Mutating a nanobody against a HigA antitoxin

An arginine projects from a helix of the HigA family addiction module antitoxin from Hyphomicrobiales, placing a positive charge beside a patch of hydrophobic side chains. This surface was the target of a 120-residue nanobody.

Target sequence: MRTVTHPGKMLKYEFLDELGISARELARSMNVPPNRVTTLLNGTRGMTADTAIRLEKVLGVSAEFWMRLQDAHDLSRAQNENDYTGLARRKELECA

Starting nanobody: QVQLQESGGGLVQAGGSLRLSCAASGSPFTLIIMDWDRQAPGKQRELVATITIDDYPTYADSVKGRFTISRDNAKNTVYLQMNSLKPEDTAVYYCNAWILLGGRLAGKYWGQGTQVTVSS

All structures and binding changes described here were predicted by computation, not observed. Numbering is sequential along each chain and follows no antibody scheme.

At the start, binder Asp35 formed a salt bridge with that arginine, target Arg68. CDR2 lay against the target's N-terminal segment, and CDR3 reached target Phe15 and Phe65. Each variant was built on the running best and compared with it. Throughout, mutated residues are the binder's and their contact partners are the target's.

The first variant combined Asp55 to Glu in CDR2 with Gly103 to Asn in CDR3. Asp55 had no steady contact, while Gly103 grazed Glu14, Phe15, Glu18 and Leu19. Following these mutations, the predicted complex was far less stable. No reliable pose emerged to explain why.

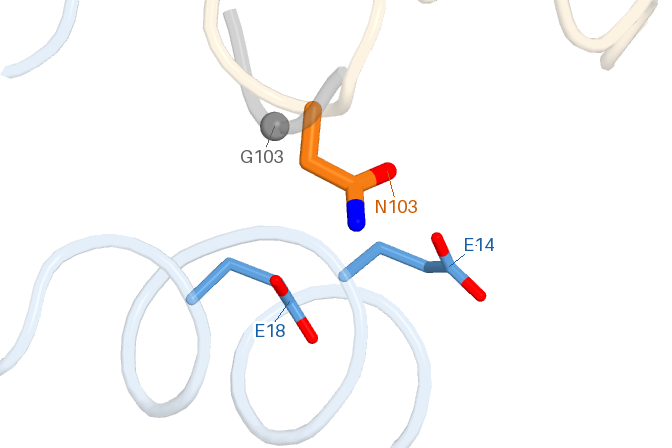
Gly103 to Asn near target Glu14 and Glu18, with the old residue gray, the new one orange and the target's residues blue. Each close-up shows one of several predicted models, with close polar atoms joined by dashes; the text goes by what most predictions agree on, which may be fewer bonds.

Next came Thr52 to Tyr in CDR2 and Trp98 to Tyr in CDR3. Thr52 had only brushed Val4 and Ala72, and Trp98 had rested on Ser62, Glu64 and Phe65. The modelled complex showed greatly improved binding, and this became the running best. Tyr52 packed against Val4 and Ala72, probably filling space that threonine left open, while Tyr98 stayed on Phe65 and hydrogen-bonded to Glu64. Either or both could have contributed.

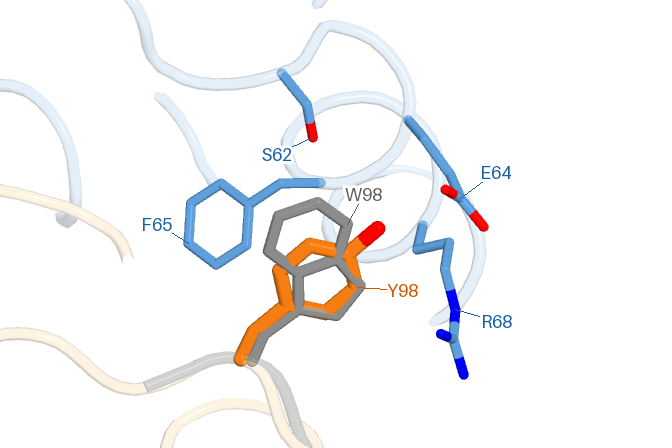
Trp98 to Tyr beside target Ser62, Glu64, Phe65 and Arg68.

Tyr52 to Arg, Asp54 to Asn, Tyr56 to Phe and Gly103 to Ser were tried together. Alongside Tyr52 on Val4, Asp54 had hydrogen-bonded to Thr5 and Tyr56 to Gln79. Predicted binding worsened sharply. There was no dependable pose, although phenylalanine lacks the hydroxyl needed for the Gln79 bond.

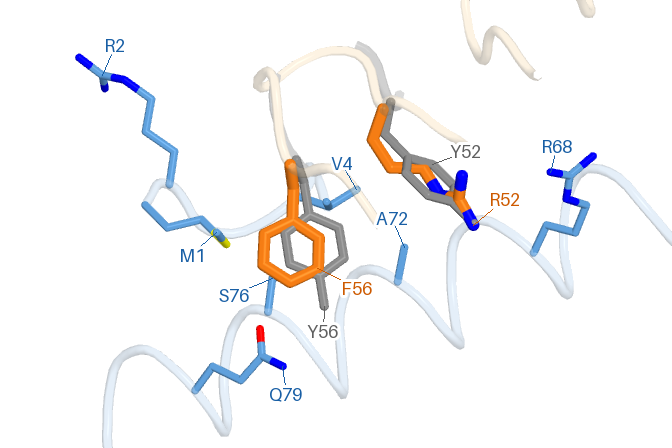
Tyr56 to Phe and Tyr52 to Arg, laid onto the earlier pose, near target Val4, Ala72 and Gln79.

Asp35 to Thr changed the CDR1 partner of Arg68, and Pro57 to Tyr changed a CDR2 residue with no steady contact. The variant showed greatly reduced predicted binding. Thr35 scarcely reached Arg68 and Tyr57 found no partner, which suggested that the lost salt bridge was costly.

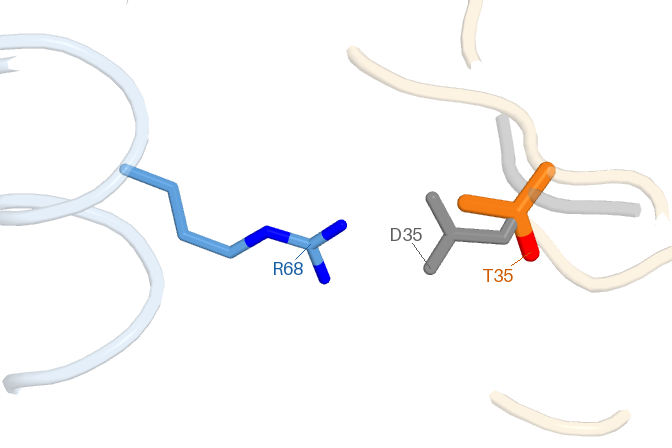
Asp35 to Thr beside target Arg68.

Asp35 to Phe came with Ile53 to Leu, Asp54 to Glu and Gly103 to Leu. The old residues had met Arg68, Met10, Thr5 and, lightly, the Glu14 region, respectively. The computed complex was much less stable. Glu54 kept the Thr5 bonds and Leu103 reached Glu18, but Leu53 left Met10. Phe35 lay against Arg68 without balancing its charge, a likely penalty.

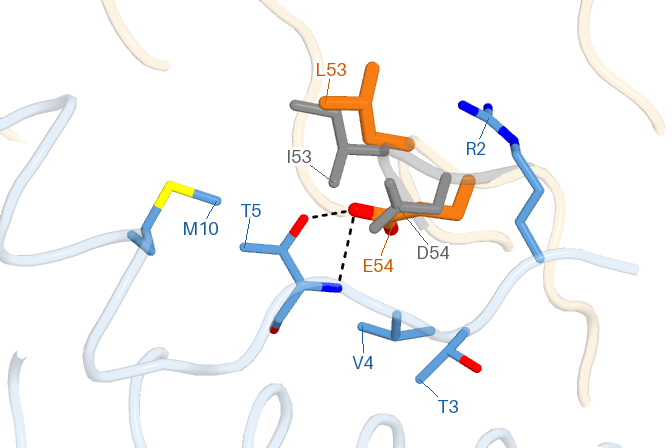
Asp54 to Glu and Ile53 to Leu near target Arg2, Val4, Thr5 and Met10.

Another variant joined Tyr56 to Arg, Tyr98 to Asn, Gly103 to Pro and Leu105 to Tyr. The tyrosines had bonded to Gln79 and Glu64, Gly103 had skimmed Phe15, and Leu105 had covered Val61 and Phe65. The complex showed severely impaired binding in the model and could not be placed reliably. Removing both packed rings may have contributed.

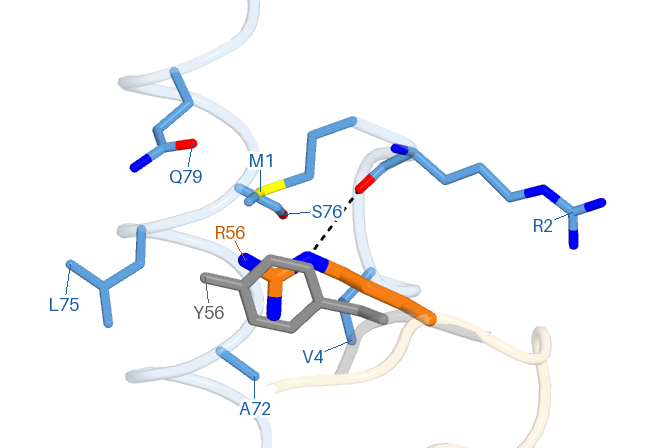
Tyr56 to Arg among target Val4, Ala72, Ser76 and Gln79.

Asp35 to Ser and Ile53 to Trp altered the partners of Arg68 and Met10. Computed binding fell steeply. Trp53 still touched Met10, and both Ser35 and binder Thr50 hydrogen-bonded to Arg68, but binder Tyr52 shifted from Val4 toward Leu69. Neutral hydrogen bonds seemed a poor substitute for a charge pair.

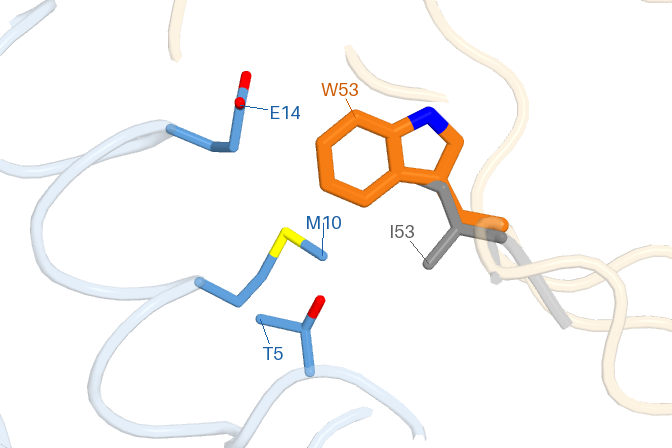
Ile53 to Trp near target Thr5, Met10 and Glu14.

Asp35 to Asn and Tyr56 to His replaced the bridge to Arg68 and a ring spanning Met1, Val4, Ala72, Ser76 and Gln79. This variant was predicted to bind far more weakly. No trustworthy pose resulted, but asparagine keeps aspartate's shape without its charge, so a missing salt bridge was again plausible.

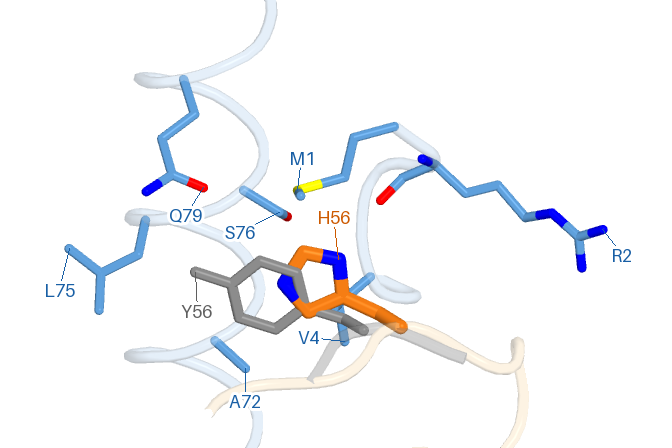
Tyr56 to His among target Met1, Val4, Ser76 and Gln79.

Within CDR1, Ile32 to Pro accompanied Asp35 to Gln. Ile32 had nestled against Met10, Phe65 and Leu69, near the Arg68 bridge. The modelled complex became far less stable. Pro32 retained only Phe65 and Gln35 hardly touched Arg68, so both packing and charge pairing probably suffered.

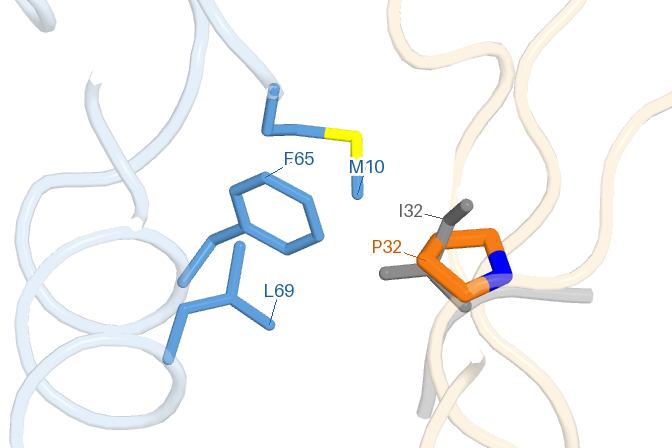
Ile32 to Pro beside target Met10, Phe65 and Leu69.

Thr50 to Tyr enlarged a CDR2 residue then just touching Arg68, and Leu100 to Tyr enlarged a CDR3 residue lying on Glu14 and Phe15. The complex showed strongly impaired predicted binding. Crowding was possible, though there was no reliable pose to confirm it.

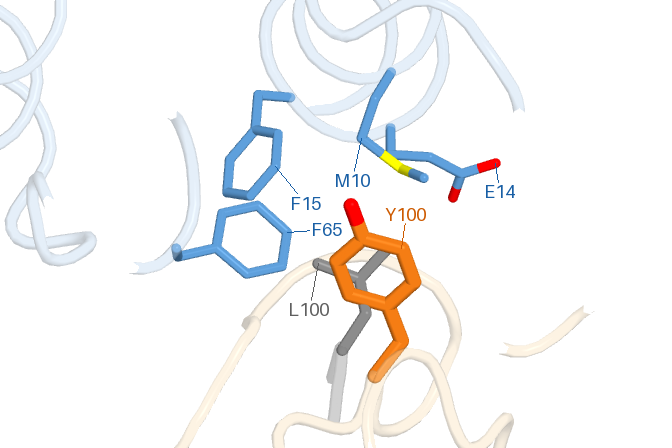
Leu100 to Tyr near target Met10, Glu14, Phe15 and Phe65.

Asp54 to Glu, Tyr98 to Phe, Leu105 to Ser and Ala106 to Val followed. Asp54 had bonded to Thr5 and Tyr98 to Glu64; Leu105 had covered Val61 and Phe65, while Ala106 had no steady partner. Predicted binding improved, and all four mutations were carried forward. Glu54 preserved the Thr5 bonds, and Phe98 kept its packing without the hydrogen bond. Val106 took over the patch vacated at position 105 and added Phe15, while binder Arg104 reached Leu19. This repacking may have helped, but no mutation was tested alone.

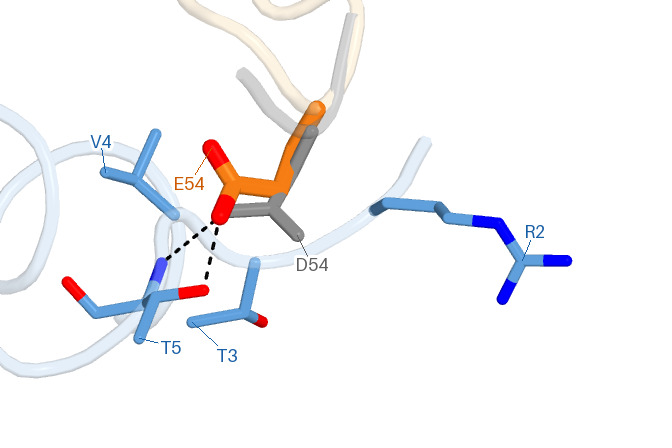
Asp54 to Glu beside target Arg2, Thr3, Val4 and Thr5.

Asp55 to Gly and Gly103 to Ser changed a residue without steady contact and one that grazed Glu14, Phe15 and Glu18. The variant showed improved computed binding and became the running best. Neither new residue held onto the target, but binder Arg104 now formed a salt bridge with Glu14, hydrogen-bonded to its backbone and leaned on Glu18. The benefit was probably indirect, perhaps through loop shape.

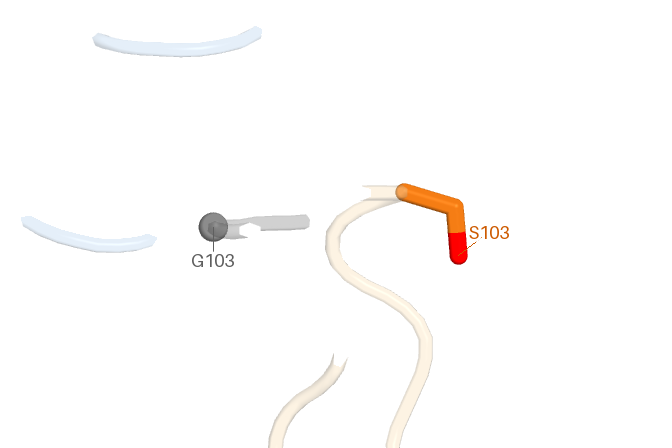
Gly103 to Ser, with the old binder laid onto the new pose and no target residue close enough to draw.

Tyr52 to Phe and Leu100 to Met varied the packing on Val4 and Ala72 and on Glu14 and Phe15. The predicted complex was about equally stable, so the running best stayed. Both residues kept those contacts and Phe52 added Leu69, suggesting that the hydroxyl at position 52 was dispensable.

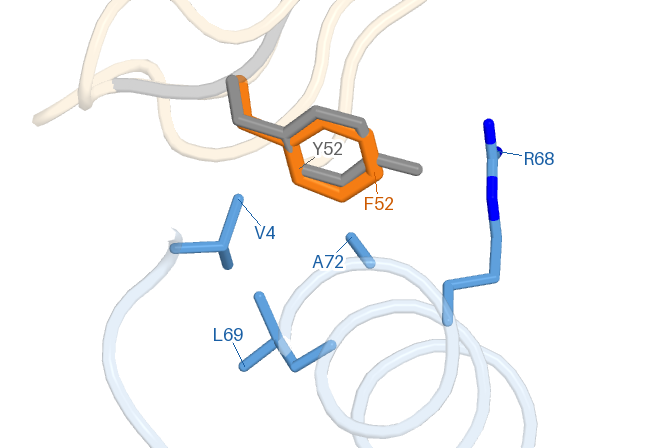
Tyr52 to Phe among target Val4, Arg68, Leu69 and Ala72.

Leu100 to Pro and Arg104 to Asn replaced residues that had both engaged Glu14 and Phe15. The modelled complex showed heavily impaired binding. Pro100 lost steady contact and Asn104 kept only Leu19, which likely loosened CDR3's hold on this helix.

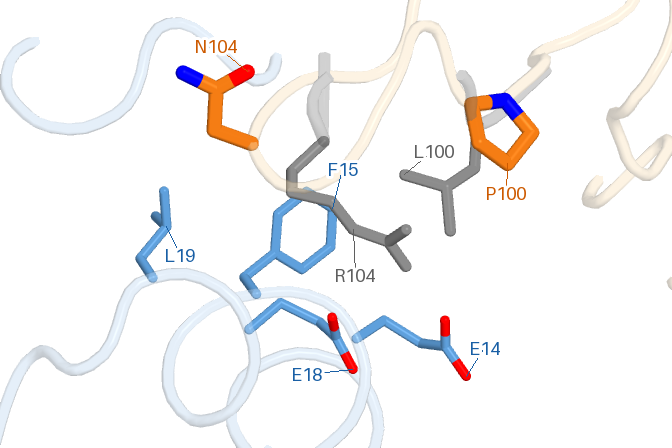
Arg104 to Asn and Leu100 to Pro near target Glu14, Phe15, Glu18 and Leu19.

Leu100 to Phe and Arg104 to Lys revisited the same contacts. Predicted binding worsened. Phe100 maintained the packing, but Lys104 touched only Leu19 despite its positive charge. Arginine's longer reach and branched, hydrogen-bonding tip may suit Glu14 better.

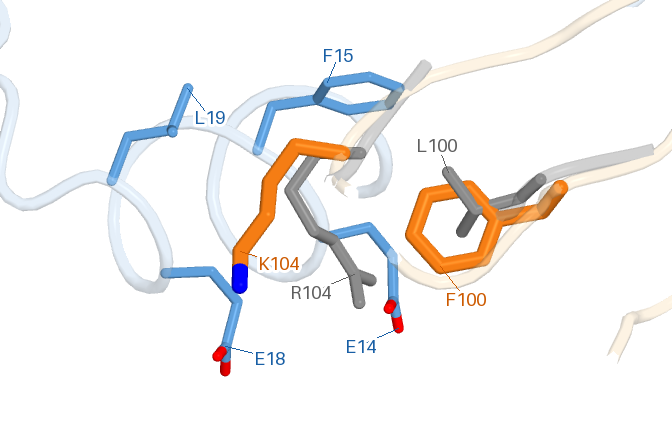
Arg104 to Lys and Leu100 to Phe near target Glu14, Phe15, Glu18 and Leu19.

Tyr52 to Glu replaced the ring on Val4 and Ala72, and Pro57 to Gln changed a residue without a partner. The variant showed much reduced binding in the model. Glu52 kept only Val4, binder Tyr56 lost Gln79, and binder Leu100 lost Phe15. A carboxylate probably suited this nonpolar patch poorly, and losing proline may have relaxed the loop.

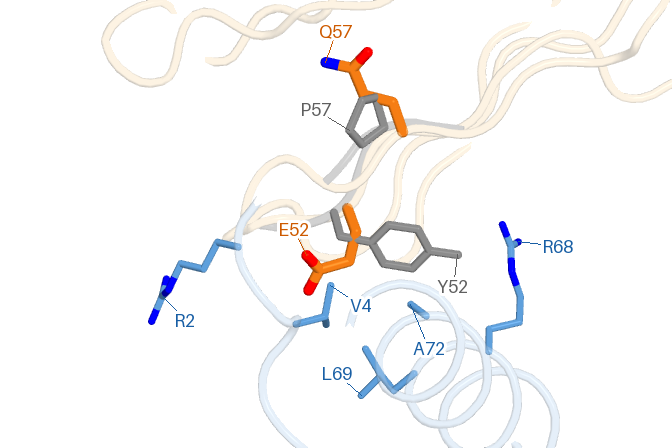
Tyr52 to Glu and Pro57 to Gln with target Val4, Arg68, Leu69 and Ala72.

Glu54 to Leu and Phe98 to Pro changed the partner of Thr5 and the ring on Glu64 and Phe65. The computed complex was far less stable. Its pose was uncertain, but leucine's side chain cannot hydrogen-bond and proline constrains the backbone, so either could have hurt.

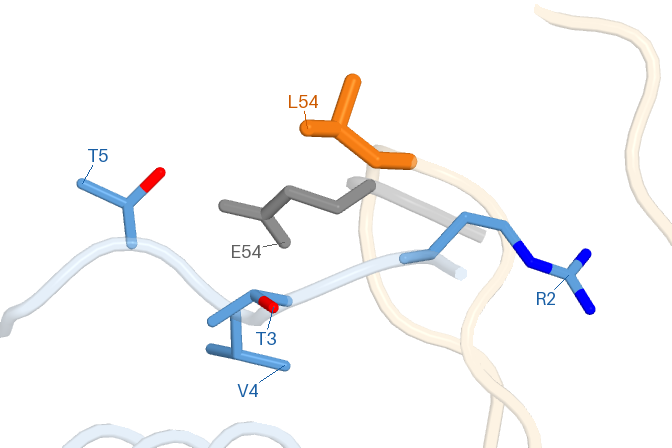
Glu54 to Leu, laid onto the earlier pose, beside target Arg2, Thr3, Val4 and Thr5.

Ile33 to Val shortened a CDR1 residue touching Phe65, Arg68 and Leu69, while Phe98 to Ile replaced the ring on Glu64 and Phe65. The complex showed greatly impaired predicted binding. Val33 merely brushed Arg68, Ile98 retained only Phe65, and binder Thr50 lost its hydrogen bond to Arg68. The smaller side chains apparently underfilled the center of the interface.

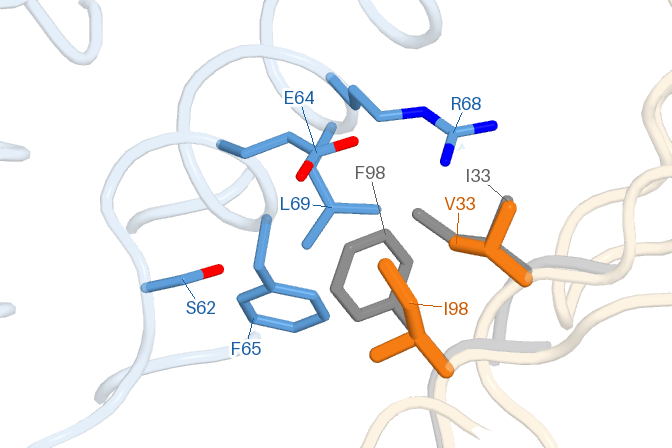
Phe98 to Ile and Ile33 to Val near target Glu64, Phe65, Arg68 and Leu69.

Tyr52 to Leu and Glu54 to Asn altered the packing on Val4 and Ala72 and the bonding to Thr5. Modelled binding worsened greatly. Leu52 kept its partners, but Asn54 made no bonds to Thr5, and binder Ile33 and Tyr56 lost some packing. The missing bonds and the missing ring could both have mattered.

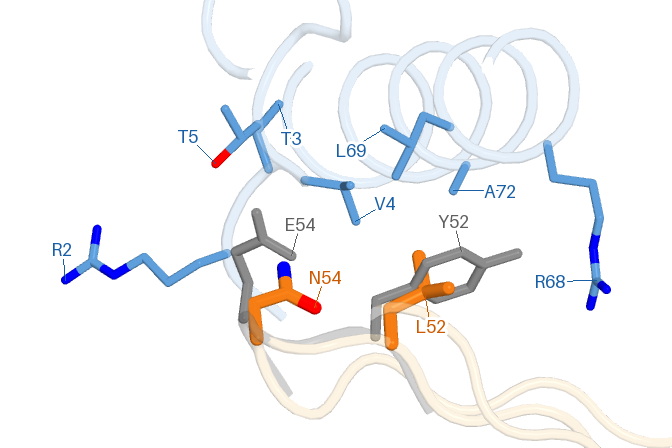
Glu54 to Asn and Tyr52 to Leu near target Val4, Thr5, Leu69 and Ala72.

The overall best design carried Thr52 to Tyr, Asp54 to Glu, Asp55 to Gly, Trp98 to Phe, Gly103 to Ser, Leu105 to Ser and Ala106 to Val. It was predicted to bind far better than the starting nanobody, with a confidently modelled interface.

Final sequence: QVQLQESGGGLVQAGGSLRLSCAASGSPFTLIIMDWDRQAPGKQRELVATIYIEGYPTYADSVKGRFTISRDNAKNTVYLQMNSLKPEDTAVYYCNAFILLGSRSVGKYWGQGTQVTVSS

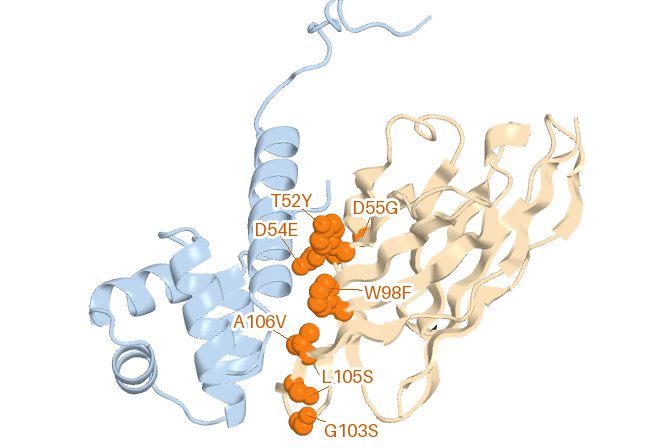
The whole final complex, with the target pale blue, the binder pale orange and side chains that differ from the start as orange spheres.

The predictions favored a binder that met target Arg68 with Asp35, supported by a small polar Thr50. Around target Phe65, they favored close hydrophobic packing from Ile32, Ile33, Val106 and an aromatic ring at position 98. In CDR2, they preferred a ring at 52 over target Val4 and Ala72, an acidic residue at 54 bonding to target Thr5, and Tyr56 reaching target Gln79. Target Glu14 and Phe15 were best served by leucine or methionine at binder position 100 and arginine at 104.

Designs fared poorly in the model when they neutralized position 35, charged position 52, shrank the central hydrophobic residues or put proline at a packing position. Because every variant combined mutations, these preferences remain inferences about the individual residues.